# Tuning a minibinder against MoaD, one swap at a time

The target is MoaD, a molybdopterin synthase subunit from Acidiphilium, and the starting design is a 94-residue minibinder.

Target sequence: MKILYFAWLRERIGHAEDTIDPPDSVTTIGEMTEYLAGLSPAHQRAFANRDAIKTALDQVFAPPETPLGDARELAYFPPFTGG

Starting design: SAYEAFVEAQVKEFEEGSNFQPDLIIAYYKIIVKQGQHMGASEKVIRKGAEKFVEAVAKHPEVPKETKRELAEFVKNYKPIKVDEKVADKLLNN

Structure prediction before any mutation:
């Protein structure tokens, strides 16, 4: 699965994307966010206030409880406000 | 409709914001189009939603000219939906 980071998320993480083969225990967007937050100190800091960050599966906004299913892409969007 | 309300919410968030990086703006434009397709909106309704976001970007005084130009180039080449050329040109005439 391709993971995309935009704007200040991209800057804080240091790259625009990751390619992730998630463990079997990671089945939802929220579980993937927790998994990604643990990948490095940069990821942990970037996701420290994740309540404001929107997520999209294959370019459709979806809430954290959404199953990943067979989606090809998960994208993380900081808000236009703040920043 | 639910789609039209969705678009208005994204436009309002944009208008109240200050985070105008080109990659974020372009990503939201793609979302507006794809969300409409996902919700079963007609091509005409999706085109109007996309144009509403383009107009909001074009008229925003804090969005850099270069960012408006990047969106205009993207919109002109974006295959799933074709917006009115006059609306896209607003990005260039800011």
């Amino acid at each position: 699965m391709k993971i995309l980071y935009f704007a200040w998320l991209r800057e804080r993480i240091g790259h625009a994307e990751d390619t992730i083969d998630p463990p079997d225990s990671v089945t939802t967007i929220g579980e993937m966010t927790e998994y990604l937050a643990g990948l490095s100190p940069a990821h942990q800091r970037a996701f420290a206030n994740r309540d404001a960050i929107k997520t999209a599966l294959d370019q459709v906004f979806a809430p954290p409880e959404t199953p990943l299913g067979d989606a090809r892409e998960l994208a993380y969007f900081p808000p236009f406000t703040g920043g | 409709s639910a789609y039209e309300a969705f678009v208005e919410a994204q436009v309002k968030e944009f208008e109240e914001g200050s985070n105008f990086q080109p990659d974020l703006i372009i990503a939201y434009y793609k979302i507006i189009v794809k969300q409409g397709q996902h919700m079963g909106a007609s091509e005409k309704v999706i085109r109007k939603g996309a144009e509403k976001f383009v107009e909001a970007v074009a008229k925003h005084p804090e969005v850099p000219k270069e960012t408006k130009r990047e969106l205009a180039e993207f919109v002109k080449n974006y295959k799933p939906i074709k917006v009115d050329e006059k609306v896209a040109d607003k990005l260039l005439n800011n």

The binder's helix 2 lies across the target's Phe6, Phe61 and Phe77, while helix 1 and the following loop meet the target's Lys54 and Phe80. Every structure and outcome here is a computational prediction, judged where the proteins meet, and none is measured.

Each step makes a swap in the current lead, the best design so far, and is compared with it. Residues belong to the binder unless marked as the target's.

## 1. Lys34 to Leu

Problem: Lys34, in helix 2, rests against the target's Gln59. What happens with uncharged Leu?

Solution: The swap is predicted to be tolerated, and the starting design remains the lead. Leu keeps the contact, which suggests that it depends on the side chain's carbons more than its charge.

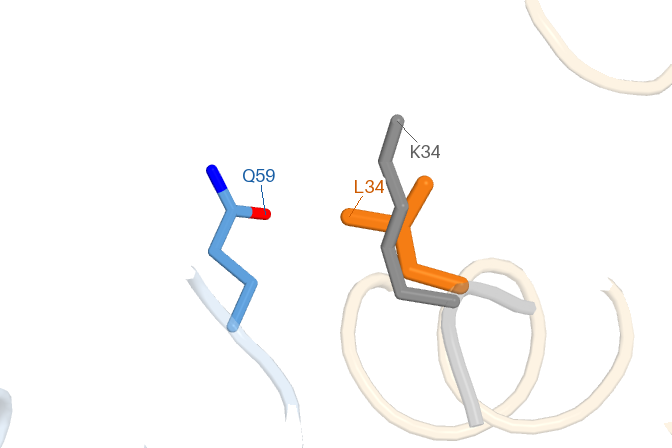
Lys34 to Leu beside the target's Gln59, with the old side chain gray, the new one orange and target residues blue. Only one of the repeated predictions is pictured each time, with dashes for its possible hydrogen bonds; the discussion ignores those that don't recur across predictions.

## 2. Asn19 to Lys

Problem: Asn19, in the loop, hydrogen-bonds to the backbone of the target's Pro79 and lies against target Phe80, pairing with it backbone to backbone. How does Lys fare?

Solution: The modelled interface holds level, so the lead stays. Lys gives up those contacts and only grazes the target's Gly82. Tyr28 gains a hydrogen bond to the target's Lys54, which may offset losses here and nearby.

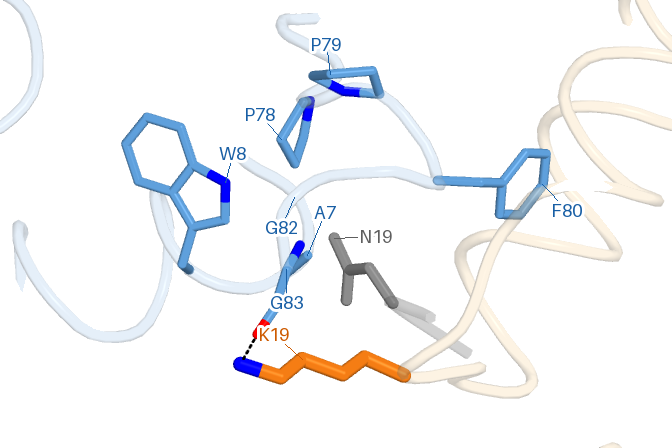
Asn19 to Lys, with the target's Pro79, Phe80 and Gly82 among the residues drawn.

## 3. Phe6 to Met

Problem: The binder's Phe6, in helix 1, packs against the target's Phe61. What follows when the ring becomes a flexible Met?

Solution: This design comes out ahead in the prediction and becomes the current lead. Met hardly reaches the target's Phe61, but Gln10 now meets that ring, Glu13 meets target Pro79, and Tyr28 hydrogen-bonds to target Lys54. Ala27 loses touch with target Phe77. The benefit is probably indirect, with the slimmer side chain letting its neighbours settle.

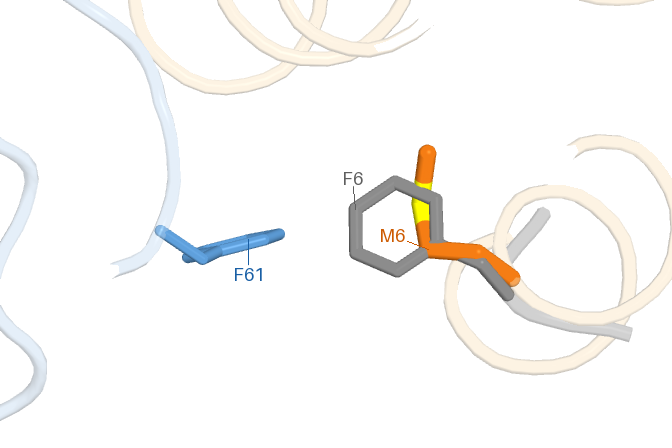
The binder's Phe6 to Met, beside the target's Phe61.

## 4. Lys59 to Asn

Problem: Lys59, in helix 3, has no lasting contact with the target. Does Asn make a difference?

Solution: The prediction is essentially unchanged, and the lead stands. Asn makes no lasting contact either, so the position appears to lie outside the interface.

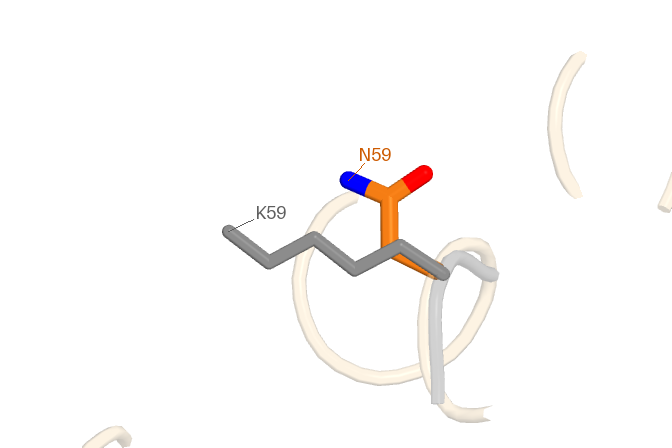
Lys59 to Asn, with no target residue near enough to draw.

## 5. Glu16 to Asp

Problem: Glu16, in helix 1, only brushes the target's Thr81. What does the shorter acid Asp do?

Solution: The modelled interface deteriorates, and the swap is dropped. Asp brushes the same residue, so the contacts do not explain the result. Its weaker preference for helices is one possibility.

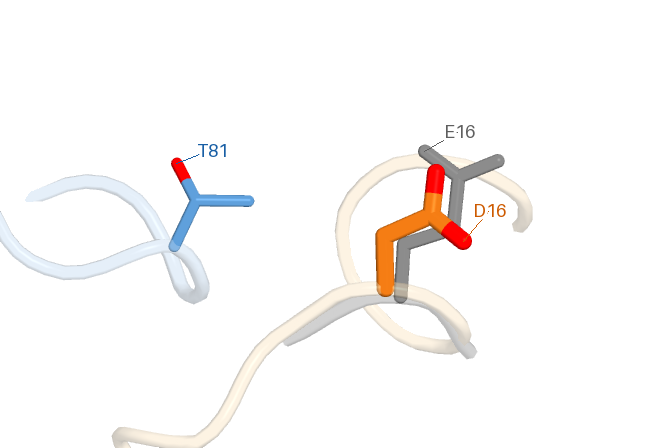
Glu16 to Asp, near the target's Thr81.

## 6. Glu13 to Gly

Problem: Glu13, in helix 1, forms a salt bridge with the target's Lys54, packs against target Pro79 and hydrogen-bonds to the backbone of target Phe80. What if Gly replaces it?

Solution: The swap is predicted to be damaging and is not kept. Gly only skims the target's Phe80 and Thr81, and Tyr28 loses its hydrogen bond to target Lys54. Removing the acid probably dismantles the polar network around that lysine.

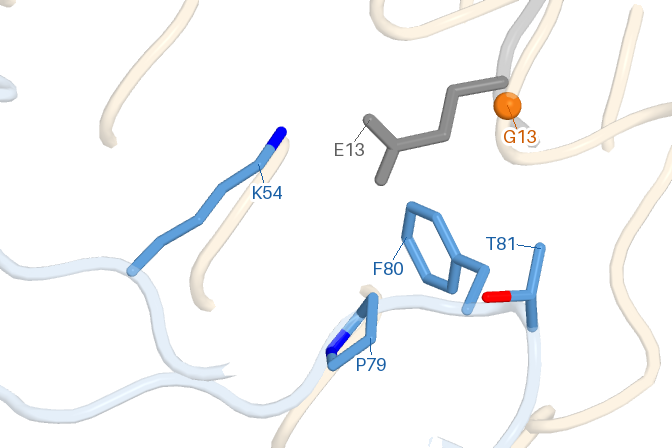
Glu13 to Gly, with the target's Lys54, Pro79, Phe80 and Thr81.

## 7. Asp23 to Ile

Problem: Asp23, in helix 2, touches the target's Phe6, hydrogen-bonds to the backbone of target Ala7 and forms a salt bridge with target Arg10. How does hydrophobic Ile compare?

Solution: It comes out far behind in the prediction and is discarded. The binder has no reliable modelled placement, so new contacts cannot be read. Ile can make neither polar interaction, which likely contributes.

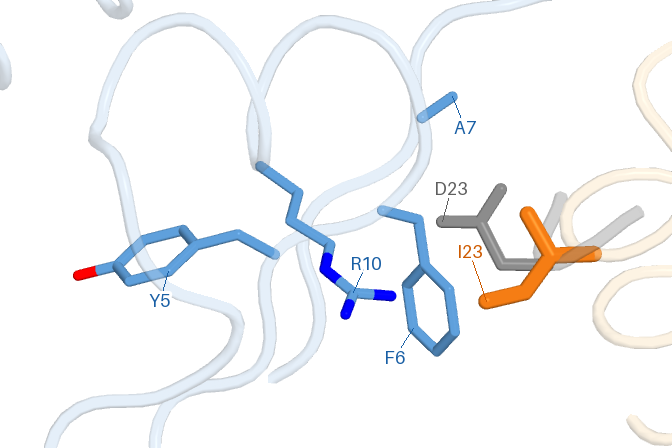
Asp23 to Ile, with the target's Tyr5, Phe6, Ala7 and Arg10.

## 8. Asn19 to Trp

Problem: In the current lead, Asn19 still rests on the target's Phe80 and shares a backbone hydrogen bond with it. What does a large Trp bring?

Solution: The design falls behind in the prediction, leaving the lead in place. Trp keeps both contacts and also reaches the target's Ala7, Trp8 and Glu11. However, Gln21 loses its hydrogen bonds to target Arg10 and Glu11, and Asp23 its bond to target Ala7. Since Lys was tolerated, the bulky ring may be crowding its neighbours.

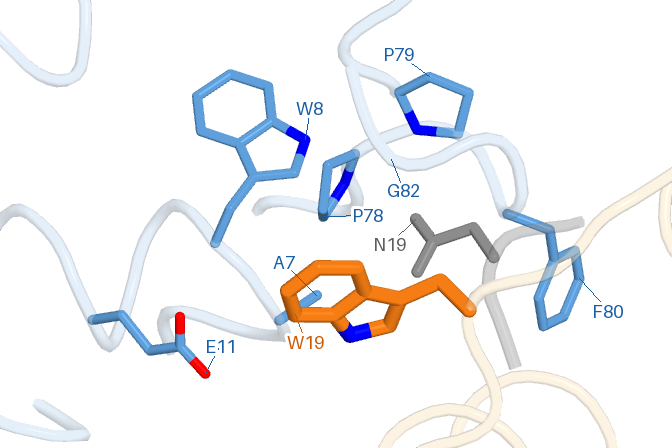
Asn19 to Trp, with target residues including Ala7, Trp8, Glu11 and Phe80.

## 9. Glu13 to Arg

Problem: Glu13 pairs with the target's Lys54 and contacts target Pro79 and Phe80. What happens with long, positively charged Arg?

Solution: The modelled interface deteriorates sharply, and the lead stays. Arg puts a positive charge beside the target's Lys54, and Tyr28 again loses its bond to that lysine. Gly merely removed an attraction, while Arg probably adds repulsion, which would explain the larger penalty.

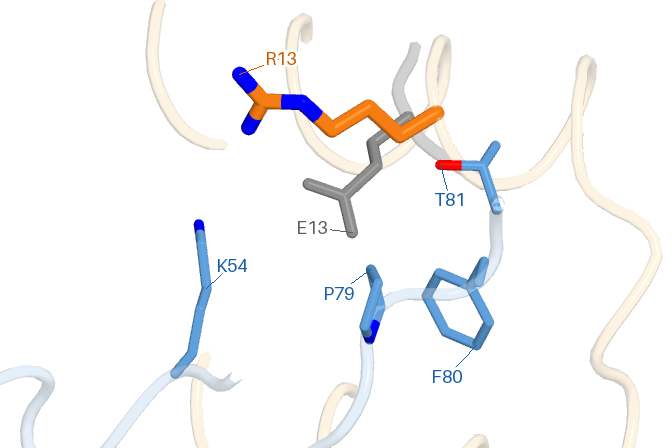
Glu13 to Arg, with the target's Lys54, Pro79, Phe80 and Thr81.

## 10. Ala27 to Leu

Problem: Ala27, in helix 2, touches the target's Phe6. What is the effect of the larger Leu?

Solution: The swap is predicted to be strongly advantageous, giving a new lead that also carries Met6. Leu packs against the target's Phe6, Ala75 and Phe77. It seems to fill a hydrophobic hollow that Ala left open, outweighing contacts lost by Asp23, Leu24 and Tyr28.

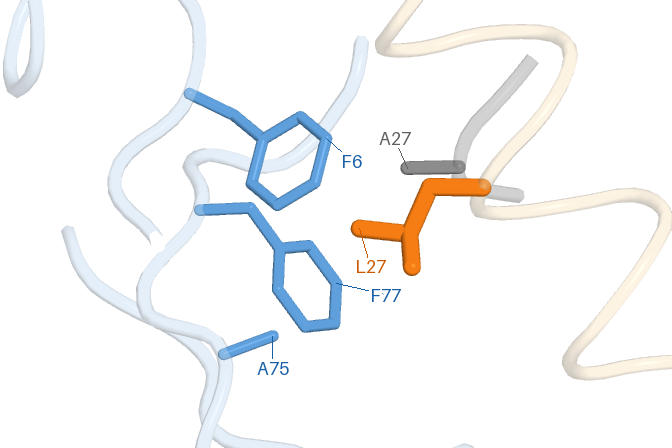
Ala27 to Leu, with the target's Phe6, Ala75 and Phe77.

## 11. Leu27 to Pro

Problem: Leu27 now sits against the target's Phe6, Ala75 and Phe77. How does Pro, also nonpolar, behave here?

Solution: Pro is predicted to be severely damaging, so Leu stays. Pro touches both rings but misses the target's Ala75, and Gln10 and Glu13 lose contacts too. It likely underfills the hollow and, lacking a backbone NH, strains the helix.

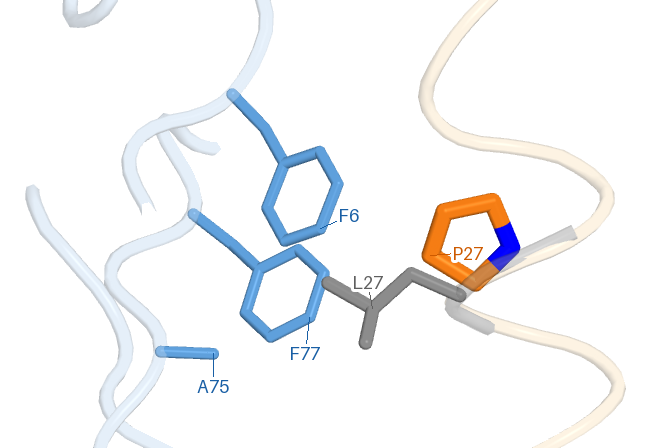
Leu27 to Pro, with the target's Phe6, Ala75 and Phe77.

## 12. Asp23 to Phe

Problem: In the current lead, Asp23 touches the target's Phe6 and pairs with target Arg10. What does an aromatic Phe do in its place?

Solution: The modelled interface deteriorates, and Asp is retained. Phe keeps the packing but cannot form the salt bridge, and Gln21 also loses its bond to the target's Arg10. Together with Ile, this suggests that the acid matters more here than hydrophobic surface.

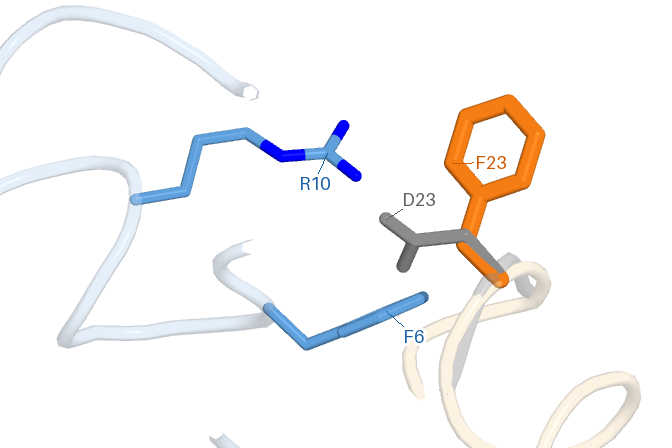
Asp23 to Phe, with the target's Phe6 and Arg10.

## 13. Gln21 to Asn

Problem: Gln21, in the loop, lies against the target's Ala7 and hydrogen-bonds to target Arg10 and Glu11. Does a shorter amide change things?

Solution: The two designs finish about even in the prediction, so Gln stays. Asn keeps the packing and loses the hydrogen bonds, while Asn19 picks up the target's Gly83. Those bonds may be worth little by themselves, so their loss alone is unlikely to explain step 8.

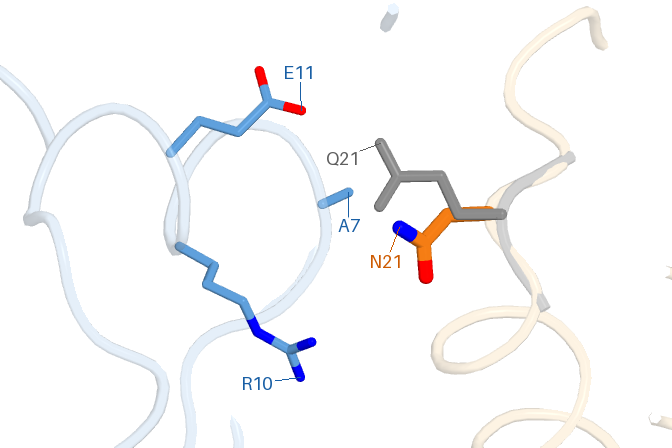
Gln21 to Asn, with the target's Ala7, Arg10 and Glu11.

## 14. Phe53 to Leu

Problem: Phe53, in helix 3, touches the target's Phe80. What happens with the smaller Leu?

Solution: Leu is predicted to be tolerated without displacing the lead. It makes no lasting target contact, but other binder residues surround that ring and probably suffice.

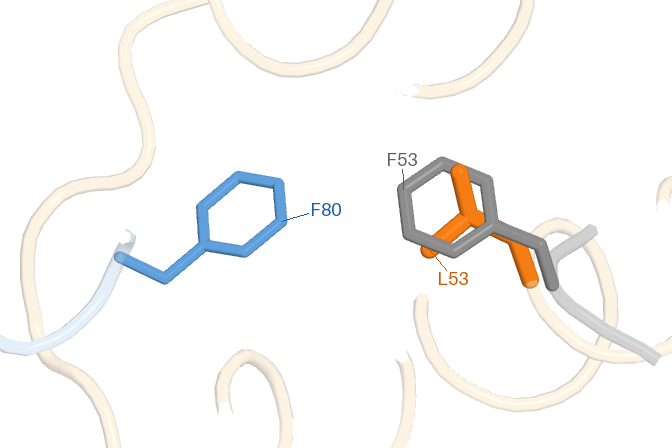
Phe53 to Leu, near the target's Phe80.

## 15. Tyr28 to Leu

Problem: Tyr28, in helix 2, packs against the target's Phe77 and Phe80 and hydrogen-bonds to target Lys54 and the backbone of target Pro78. How does Leu compare?

Solution: The modelled interface is about as good, and the lead is unchanged. Leu touches both rings without the hydrogen bonds, suggesting that hydrophobic packing is this position's main job.

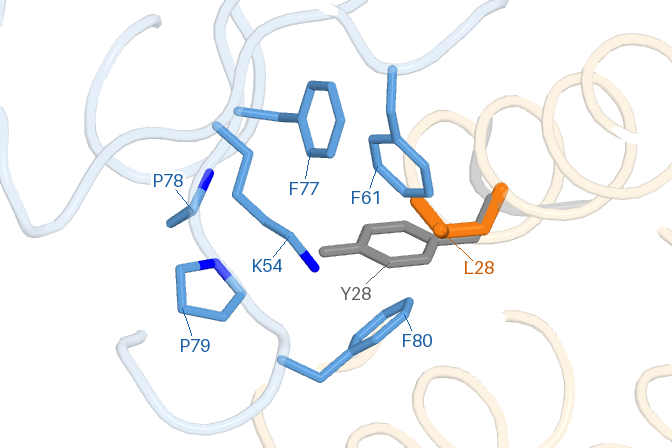
Tyr28 to Leu, with target residues including Lys54, Phe77, Pro78 and Phe80.

## 16. Phe14 to Thr

Problem: Phe14, in helix 1, lies against the target's Phe80. What does a small, polar Thr do?

Solution: The prediction shows no clear change, so the lead holds. Thr still touches the target's Phe80, and Phe20 joins it there, perhaps compensating as Gln10 and Tyr28 lose their bonds to target Lys54.

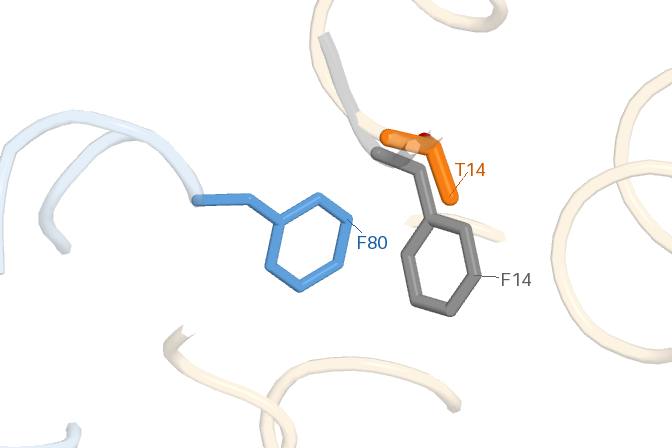
Phe14 to Thr, beside the target's Phe80.

## What this target wants

The best design carries Phe6 to Met and Ala27 to Leu. It comes out far ahead of the start in the prediction, with a confidently modelled interface.

Final design: SAYEAMVEAQVKEFEEGSNFQPDLIILYYKIIVKQGQHMGASEKVIRKGAEKFVEAVAKHPEVPKETKRELAEFVKNYKPIKVDEKVADKLLNN

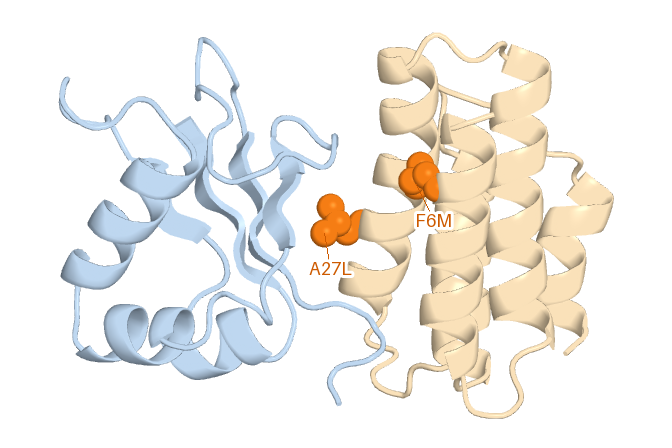
The whole final complex, with the target pale blue, the binder pale orange and the side chains changed from the start as orange spheres.

The predictions favor a hydrophobic face on helix 2, with Leu24, Ile25, Leu27, Tyr28 and Ile31 covering the target's aromatic patch. Leu suits position 27, where it reaches the target's Phe6, Ala75 and Phe77, and position 28 accepts Tyr or Leu. They also favor acids facing the target's positive charges: Glu13 for target Lys54 and Asp23 for target Arg10. Met is preferred to Phe at binder position 6, and Glu to Asp at 16.

Positions 14, 21, 34, 53 and 59 each accept the alternative tried, and 19 accepts Lys. The predictions argue against Gly or a positive charge at 13, hydrophobic replacements at 23, Trp at 19 and Pro at 27.